# Point mutants of a minibinder against a LytTR family protein

The target was a LytTR family DNA-binding domain-containing protein from Telluribacter, possibly a single domain of it.

Target sequence: MHLYPSVSTPKVPSVHVGAHTHVNPNTIVRMVALRNYTQLFFTDRKSFIVSRTLKYLEETLQPYGNFVRINRHESVNELYVKKCLKSGVVILRDESRIVPSRRRAKKTFEYFNGVQRLY

Starting 80-residue minibinder: MSEVQELMAIARRYMGRALRIRNPEDRRFIVDQGNIVLKMLRELRDGKVKDPEERRRMIEFIRSALRDIRMLLEEAEAAQ

Predicted complex (target, then binder):
Amino acid sequence: MHLYPSVSTPKVPSVHVGAHTHVNPNTIVRMVALRNYTQLFFTDRKSFIVSRTLKYLEETLQPYGNFVRINRHESVNELYVKKCLKSGVVILRDESRIVPSRRRAKKTFEYFNGVQRLY
Amino acid sequence: MSEVQELMAIARRYMGRALRIRNPEDRRFIVDQGNIVLKMLRELRDGKVKDPEERRRMIEFIRSALRDIRMLLEEAEAAQ
């Protein structure tokens, strides 16, 4: 099952995320949007801002990792999700909490617990 | 001086420091970050963000970004 973080491999290519910067997608913890800007948070470097929308980054990163939209402003890398509560609140491995939008709460819970329905 | 004007002054001071960074990749990265922050601050100054909650989130976003820029400056300055 791949709902828990696996040891990332060095073979994941660096991806251009904006600001003339390439990053390893496995190091991105979450992405937080504000208007036309997105702040990227990492395990191994300081956060920074790019002039790209959250949607654009989700599409760019889709081939390289599982980034899940939690609300209008935030997407998380599944690798760093510790658990998802019945309410849909996502708890990251650093214990920070991300509250889903009302319309996403059930879907968020089902996504992070959907593997439980598989054999 | 308004909160936006104070943050703009901080961002401008960081930009002045960034221009003196000798490593061209560090300089380019930090300057690019500062320009984004200044663009956001100009939007706030010019009244383009009318929703008070969005303004609050944007200011918190800017404060976080300026802290990161400060740390990047300190690291790059120490390396030279």

The site comprised target strands bearing A33, L34, Y37, Q39, F48 and I49, along with loop residues including H20, R35, K46, S47 and H73. The binder faced it with helices 2 and 3. All structures and binding outcomes here came from computation, and none was measured. Each mutant was made from the template, meaning the best design up to that point, and compared with it.

## 1. F61->D

Binder F61, on helix 3, lay against target L34, Q39 and I49. Predicted binding after F61->D was worse than the template's, and the mutation was dropped.

D61 reached only L34, and binder R28 and R57 lost contacts too. A short, charged side chain was probably a poor substitute for a ring covering this largely nonpolar patch.

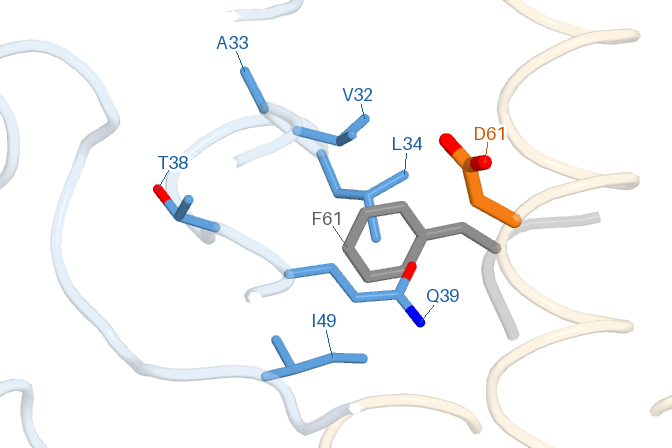
F61->D near target L34, Q39 and I49, with the old side chain in gray, the new one in orange and target residues in blue. These views use one predicted model apiece and draw its polar contacts as dashes; only those that persist from model to model count as bonds in the text.

## 2. Q33->K

Binder Q33, on helix 2, rested on target F48 and I49 and hydrogen-bonded to the I49 backbone. The model judged Q33->K destabilizing for binding, so Q33 stayed.

K33 kept F48 but lost both the packing and the hydrogen bond with I49. Binder F61 picked up target V32 and Y37, evidently without compensating. Lysine probably could not reproduce the way the neutral amide met the strand.

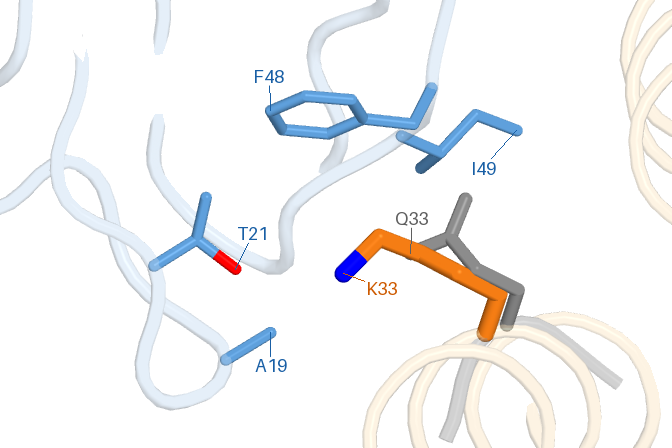
Q33->K with target A19, T21, F48 and I49.

## 3. Q33->F

This mutant put an aromatic ring in place of the glutamine bonded to the backbone of target I49. Computed binding after Q33->F was much weaker, and the template stood.

The mutant could not be placed reliably on the target, so its contacts were unknown. Phenylalanine has no hydrogen-bonding group in its side chain, a plausible cause of the loss.

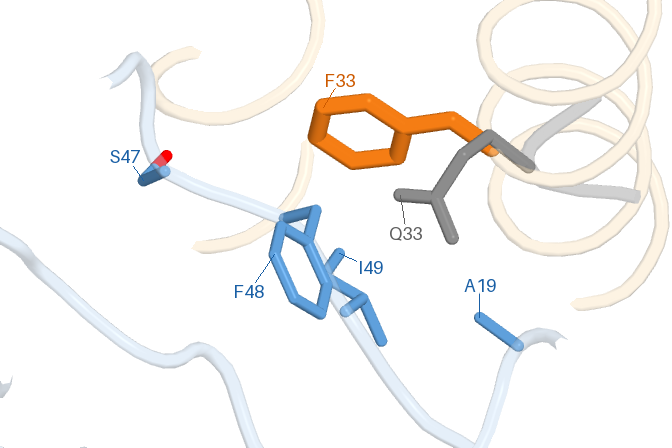
Q33->F with target A19, S47, F48 and I49.

## 4. M58->E

Binder M58, on helix 3, contacted target L34 and R35. Per the model, M58->E probably did not alter affinity, and it was not kept.

E58 held both contacts and formed a salt bridge with R35, while binder E54 lost its own bridge to that arginine. One ion pair seemed simply to have replaced another.

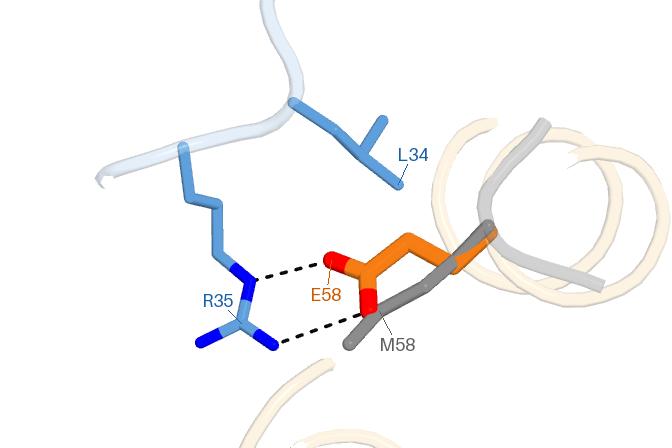
M58->E with target L34 and R35.

## 5. R28->D

Binder R28, on helix 2, leaned on target H20 and hydrogen-bonded to it. Predicted binding after R28->D was on par with that of the template, which was retained.

D28 made no lasting contact with the target. Since even a charge reversal was tolerated, the link to the H20 loop probably contributed little.

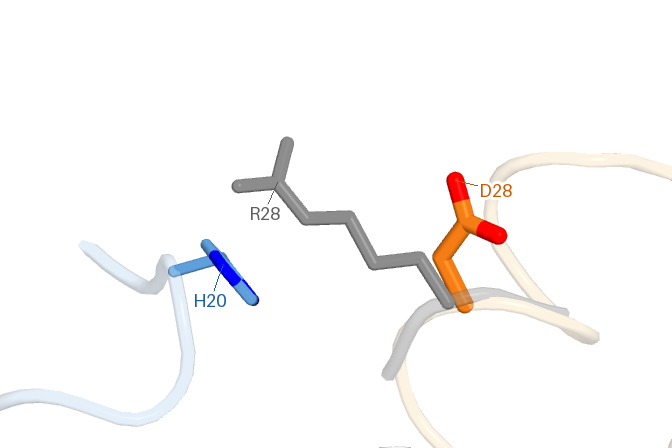
R28->D with target H20.

## 6. Q33->W

Tryptophan replaced binder Q33, the residue that met target F48 and I49. The predicted verdict on Q33->W was strongly destabilizing for binding, and it was discarded.

W33 lay on S47 and F48, having lost I49 and the backbone hydrogen bond. New packing by binder E54 on L34 and by M58 on Y37 did not rescue it. Extra surface apparently could not replace a well-placed amide.

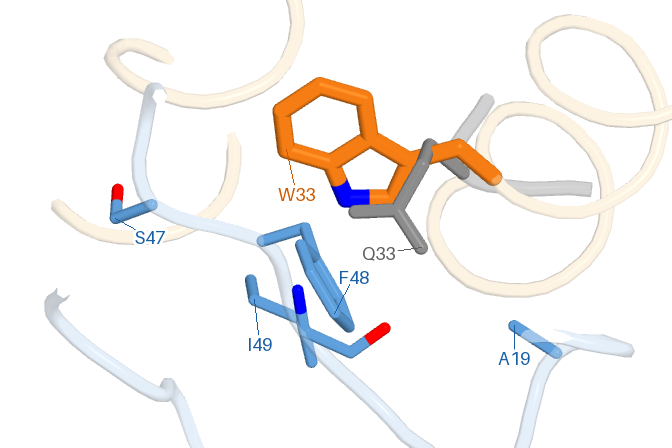
Q33->W with target A19, S47, F48 and I49.

## 7. E75->M

Binder E75, late in helix 3, formed a salt bridge with target K46. Modelled binding after E75->M was about the same, so E75 remained.

M75 had no persistent partner on the target. Ion pairs at the rim of an interface compete with water and are often worth little, which may have applied here.

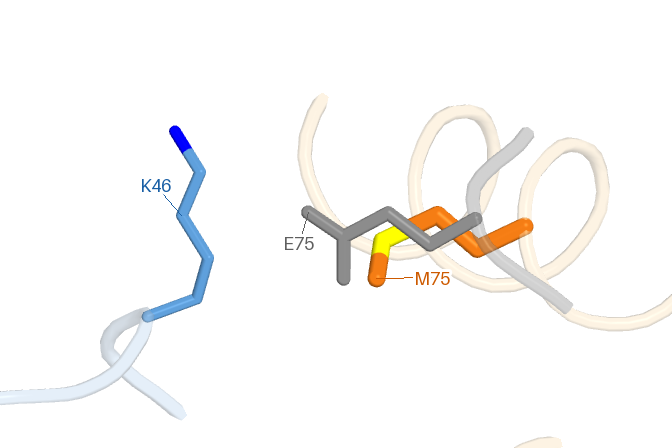
E75->M with target K46.

## 8. D32->H

Binder D32, on helix 2, only grazed target A19 and H20. The model suggested that D32->H left affinity essentially unchanged, and it was not adopted.

H32 settled against A19. Meanwhile, hydrogen bonds from binder R28 to H20 and from E43 to Y37 disappeared, as did the contact of binder V49 with R35. These shifts either cancelled out or mattered little.

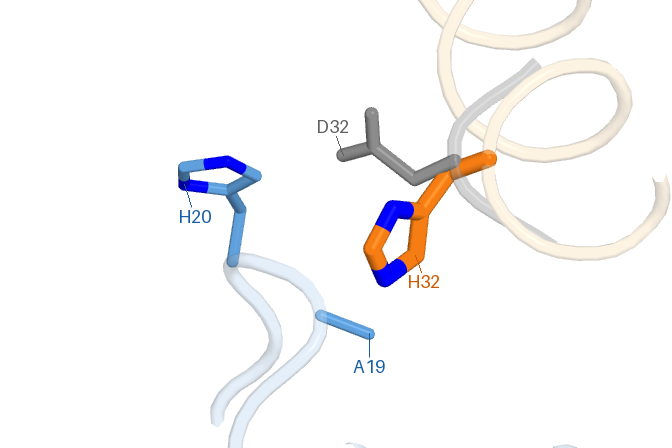
D32->H with target A19 and H20.

## 9. M71->E

Binder M71, on helix 3, lay against target K46. Predicted binding after M71->E was better than the template's, and this mutant became the new template.

E71 kept the packing and added a salt bridge to K46. Binder D68 also gained a hydrogen bond to target Q39 and packing on S47, while R28, E43 and V49 each gave up some contact. A more polar residue beside the lysine, or the closer engagement of D68, could have accounted for the gain.

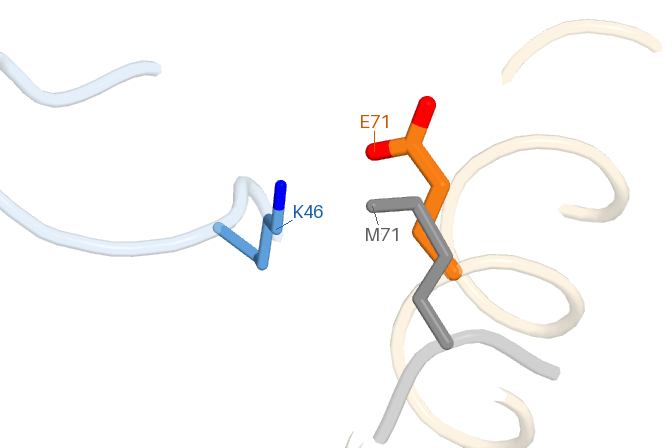
M71->E with target K46.

## 10. E74->D

Binder E74, on helix 3, had no regular contact with the target. Computed binding after E74->D came out weaker, and the template kept E74.

D74 did not engage the target either, and the only change was renewed packing of binder R28 on H20. The contacts did not explain the result, though aspartate's lower helix propensity may have played a part.

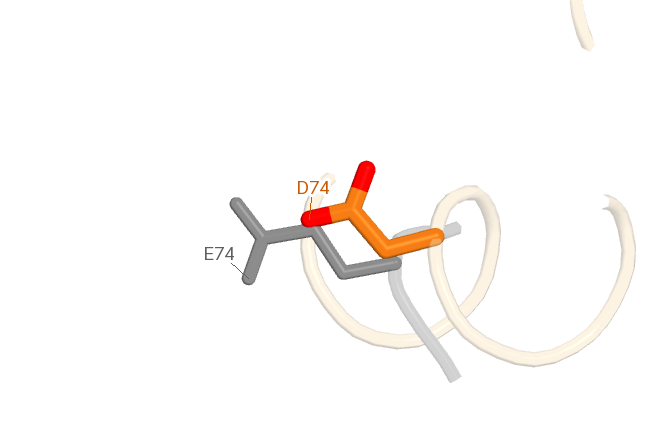
Close-up of E74->D, with no target residue near enough to be drawn.

## 11. M40->F

Binder M40, on helix 2, touched target Y37. Predicted binding after M40->F was stronger, and the mutation joined M71->E in the template.

F40 spanned L34, R35 and Y37. The broad ring probably filled this nonpolar corner better than methionine had. The gain came despite binder K39 now sitting close to the like charge of target R35.

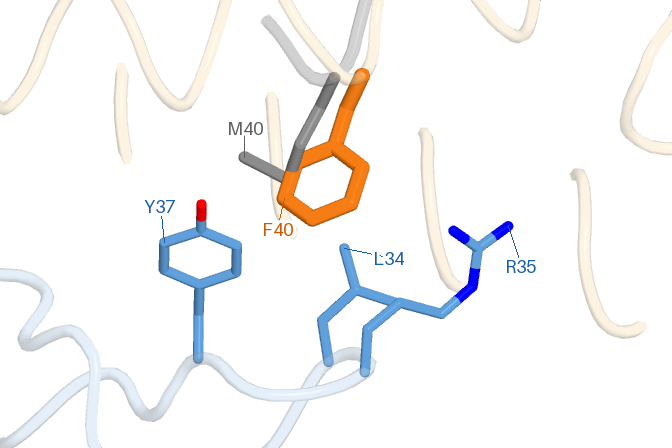
M40->F with target L34, R35 and Y37.

## 12. L7->A

Binder L7 sat on helix 1, without sustained target contact. Per the model, L7->A probably had no effect on affinity, and L7 was retained.

A7 was likewise out of contact, consistent with a position outside the interface. Binder K39 no longer approached target R35, but removing that possible repulsion brought no evident benefit.

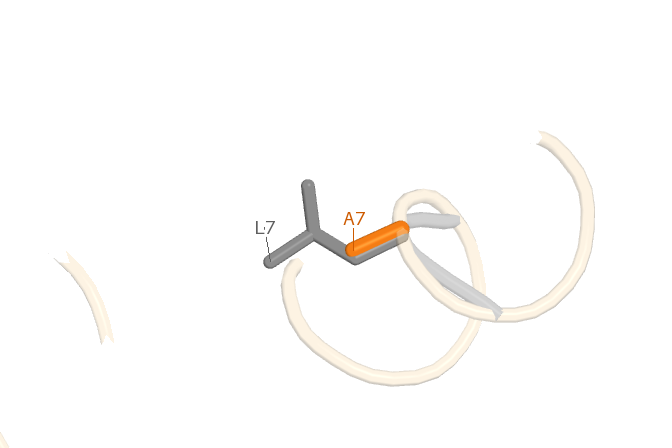
Close-up of L7->A, with no target residue within drawing range.

## 13. Q33->T

In the updated template, binder Q33 still contacted target F48 and I49 and bonded to the I49 backbone. Predicted binding after Q33->T was far worse than the template's, and the mutation was rejected.

T33 only brushed I49. Threonine is polar but was probably too short to reach the backbone. Together with the lysine and aromatic mutants, this suggested a need for both the length and the amide of glutamine.

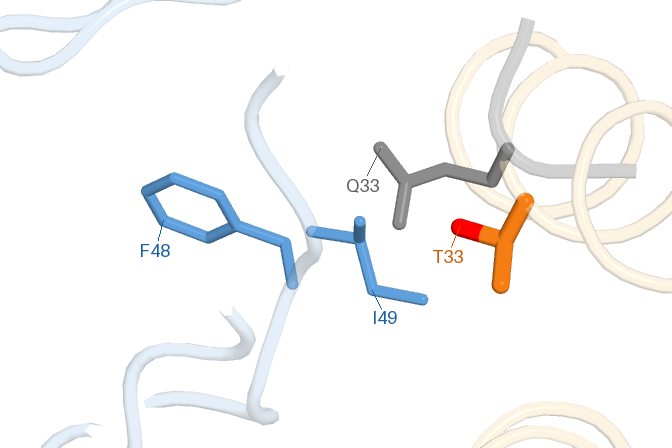
Q33->T with target F48 and I49.

## 14. E71->Y

Binder E71 packed against target K46 and formed a salt bridge with it. The model judged E71->Y neutral for binding, so E71 stayed.

Y71 kept the packing without the bridge. The earlier gain over methionine therefore probably did not require an ion pair. Both glutamate and tyrosine could lie along the lysine while offering a polar tip, and the added D68 contacts persisted with both.

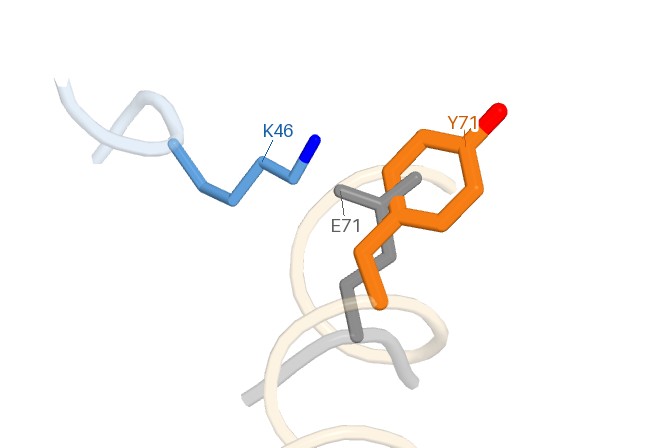
E71->Y with target K46.

## 15. D68->S

Binder D68, on helix 3, hydrogen-bonded to target Q39 and S47 and rested on S47. Modelled binding after D68->S was stronger, and the mutation was carried into the template.

S68 retained the S47 contacts and added a hydrogen bond to the S47 backbone. Its link to Q39 was lost, as was the salt bridge between binder E71 and K46. A small, neutral hydroxyl probably fitted against the backbone at a lower desolvation cost than a carboxylate.

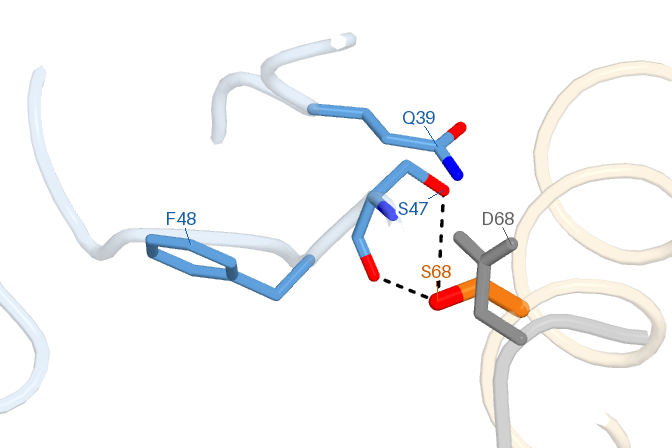
D68->S with target Q39, S47 and F48.

## 16. F29->Y

Binder F29, on helix 2, lay against target F48. Per the model, F29->Y probably lowered affinity, and it was set aside.

Y29 still touched F48, but binder I36 came away from target I49. The added hydroxyl may have been hard to accommodate in a nonpolar contact, although the structure did not establish this.

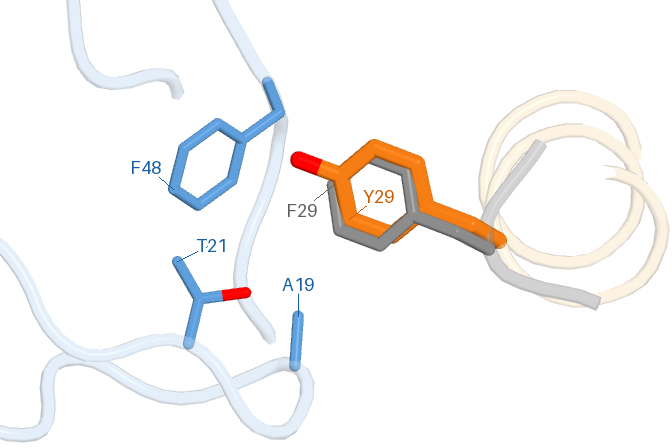
F29->Y with target A19, T21 and F48.

## 17. F29->M

Methionine replaced the binder ring that rested on target F48. Predicted binding after F29->M was level with the template's, so F29 was kept.

M29 maintained the F48 contact. Binder R28 regained packing on H20, while S68 lost packing on S47 and I36 again lost I49. That last change was thus unlikely to explain the tyrosine result alone. Position 29 seemed to need nonpolar character more than a ring.

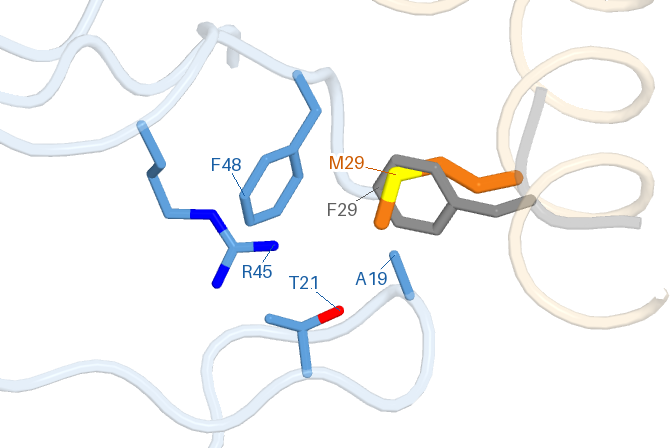
F29->M with target A19, T21, R45 and F48.

## Best design and what the predictions favored

The best design was mutant 15, carrying M40->F/D68->S/M71->E. Its predicted binding was far better than that of the starting design, and its interface was modelled with confidence.

Final sequence: MSEVQELMAIARRYMGRALRIRNPEDRRFIVDQGNIVLKFLRELRDGKVKDPEERRRMIEFIRSALRSIRELLEEAEAAQ

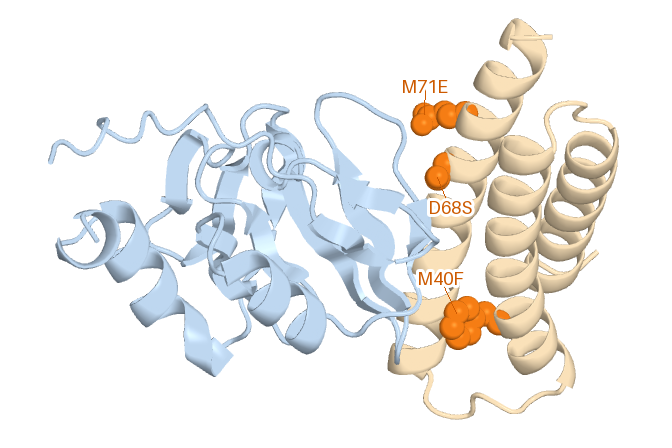
The whole final complex, with the target in pale blue, the binder in pale orange and side chains that differ from the start as orange spheres.

The predictions favored a nonpolar core anchored by hydrogen bonds to the target backbone. Binder position 33 was the most demanding: glutamine reached the backbone of target I49, and every replacement tried was predicted to bind worse. At position 68, serine was preferred to aspartate against target S47. Binder R57 also bonded to the backbone of target A33, and S64 to Q39, but neither was varied.

For the core, the model favored phenylalanine at binder position 40, over target L34, R35 and Y37, and at 61, over A33, L34, Q39 and I49. Position 29 accepted phenylalanine or methionine against target F48. At the rim, glutamate or tyrosine at 71 suited target K46, whereas the side-chain interactions of binder R28 and E75 appeared dispensable.

The predictions argued against lysine, threonine or large aromatics at 33, aspartate at 61 or 74, and tyrosine at 29. Close packing and backbone hydrogen bonds were better guides to predicted binding than salt bridges to target R35 or K46.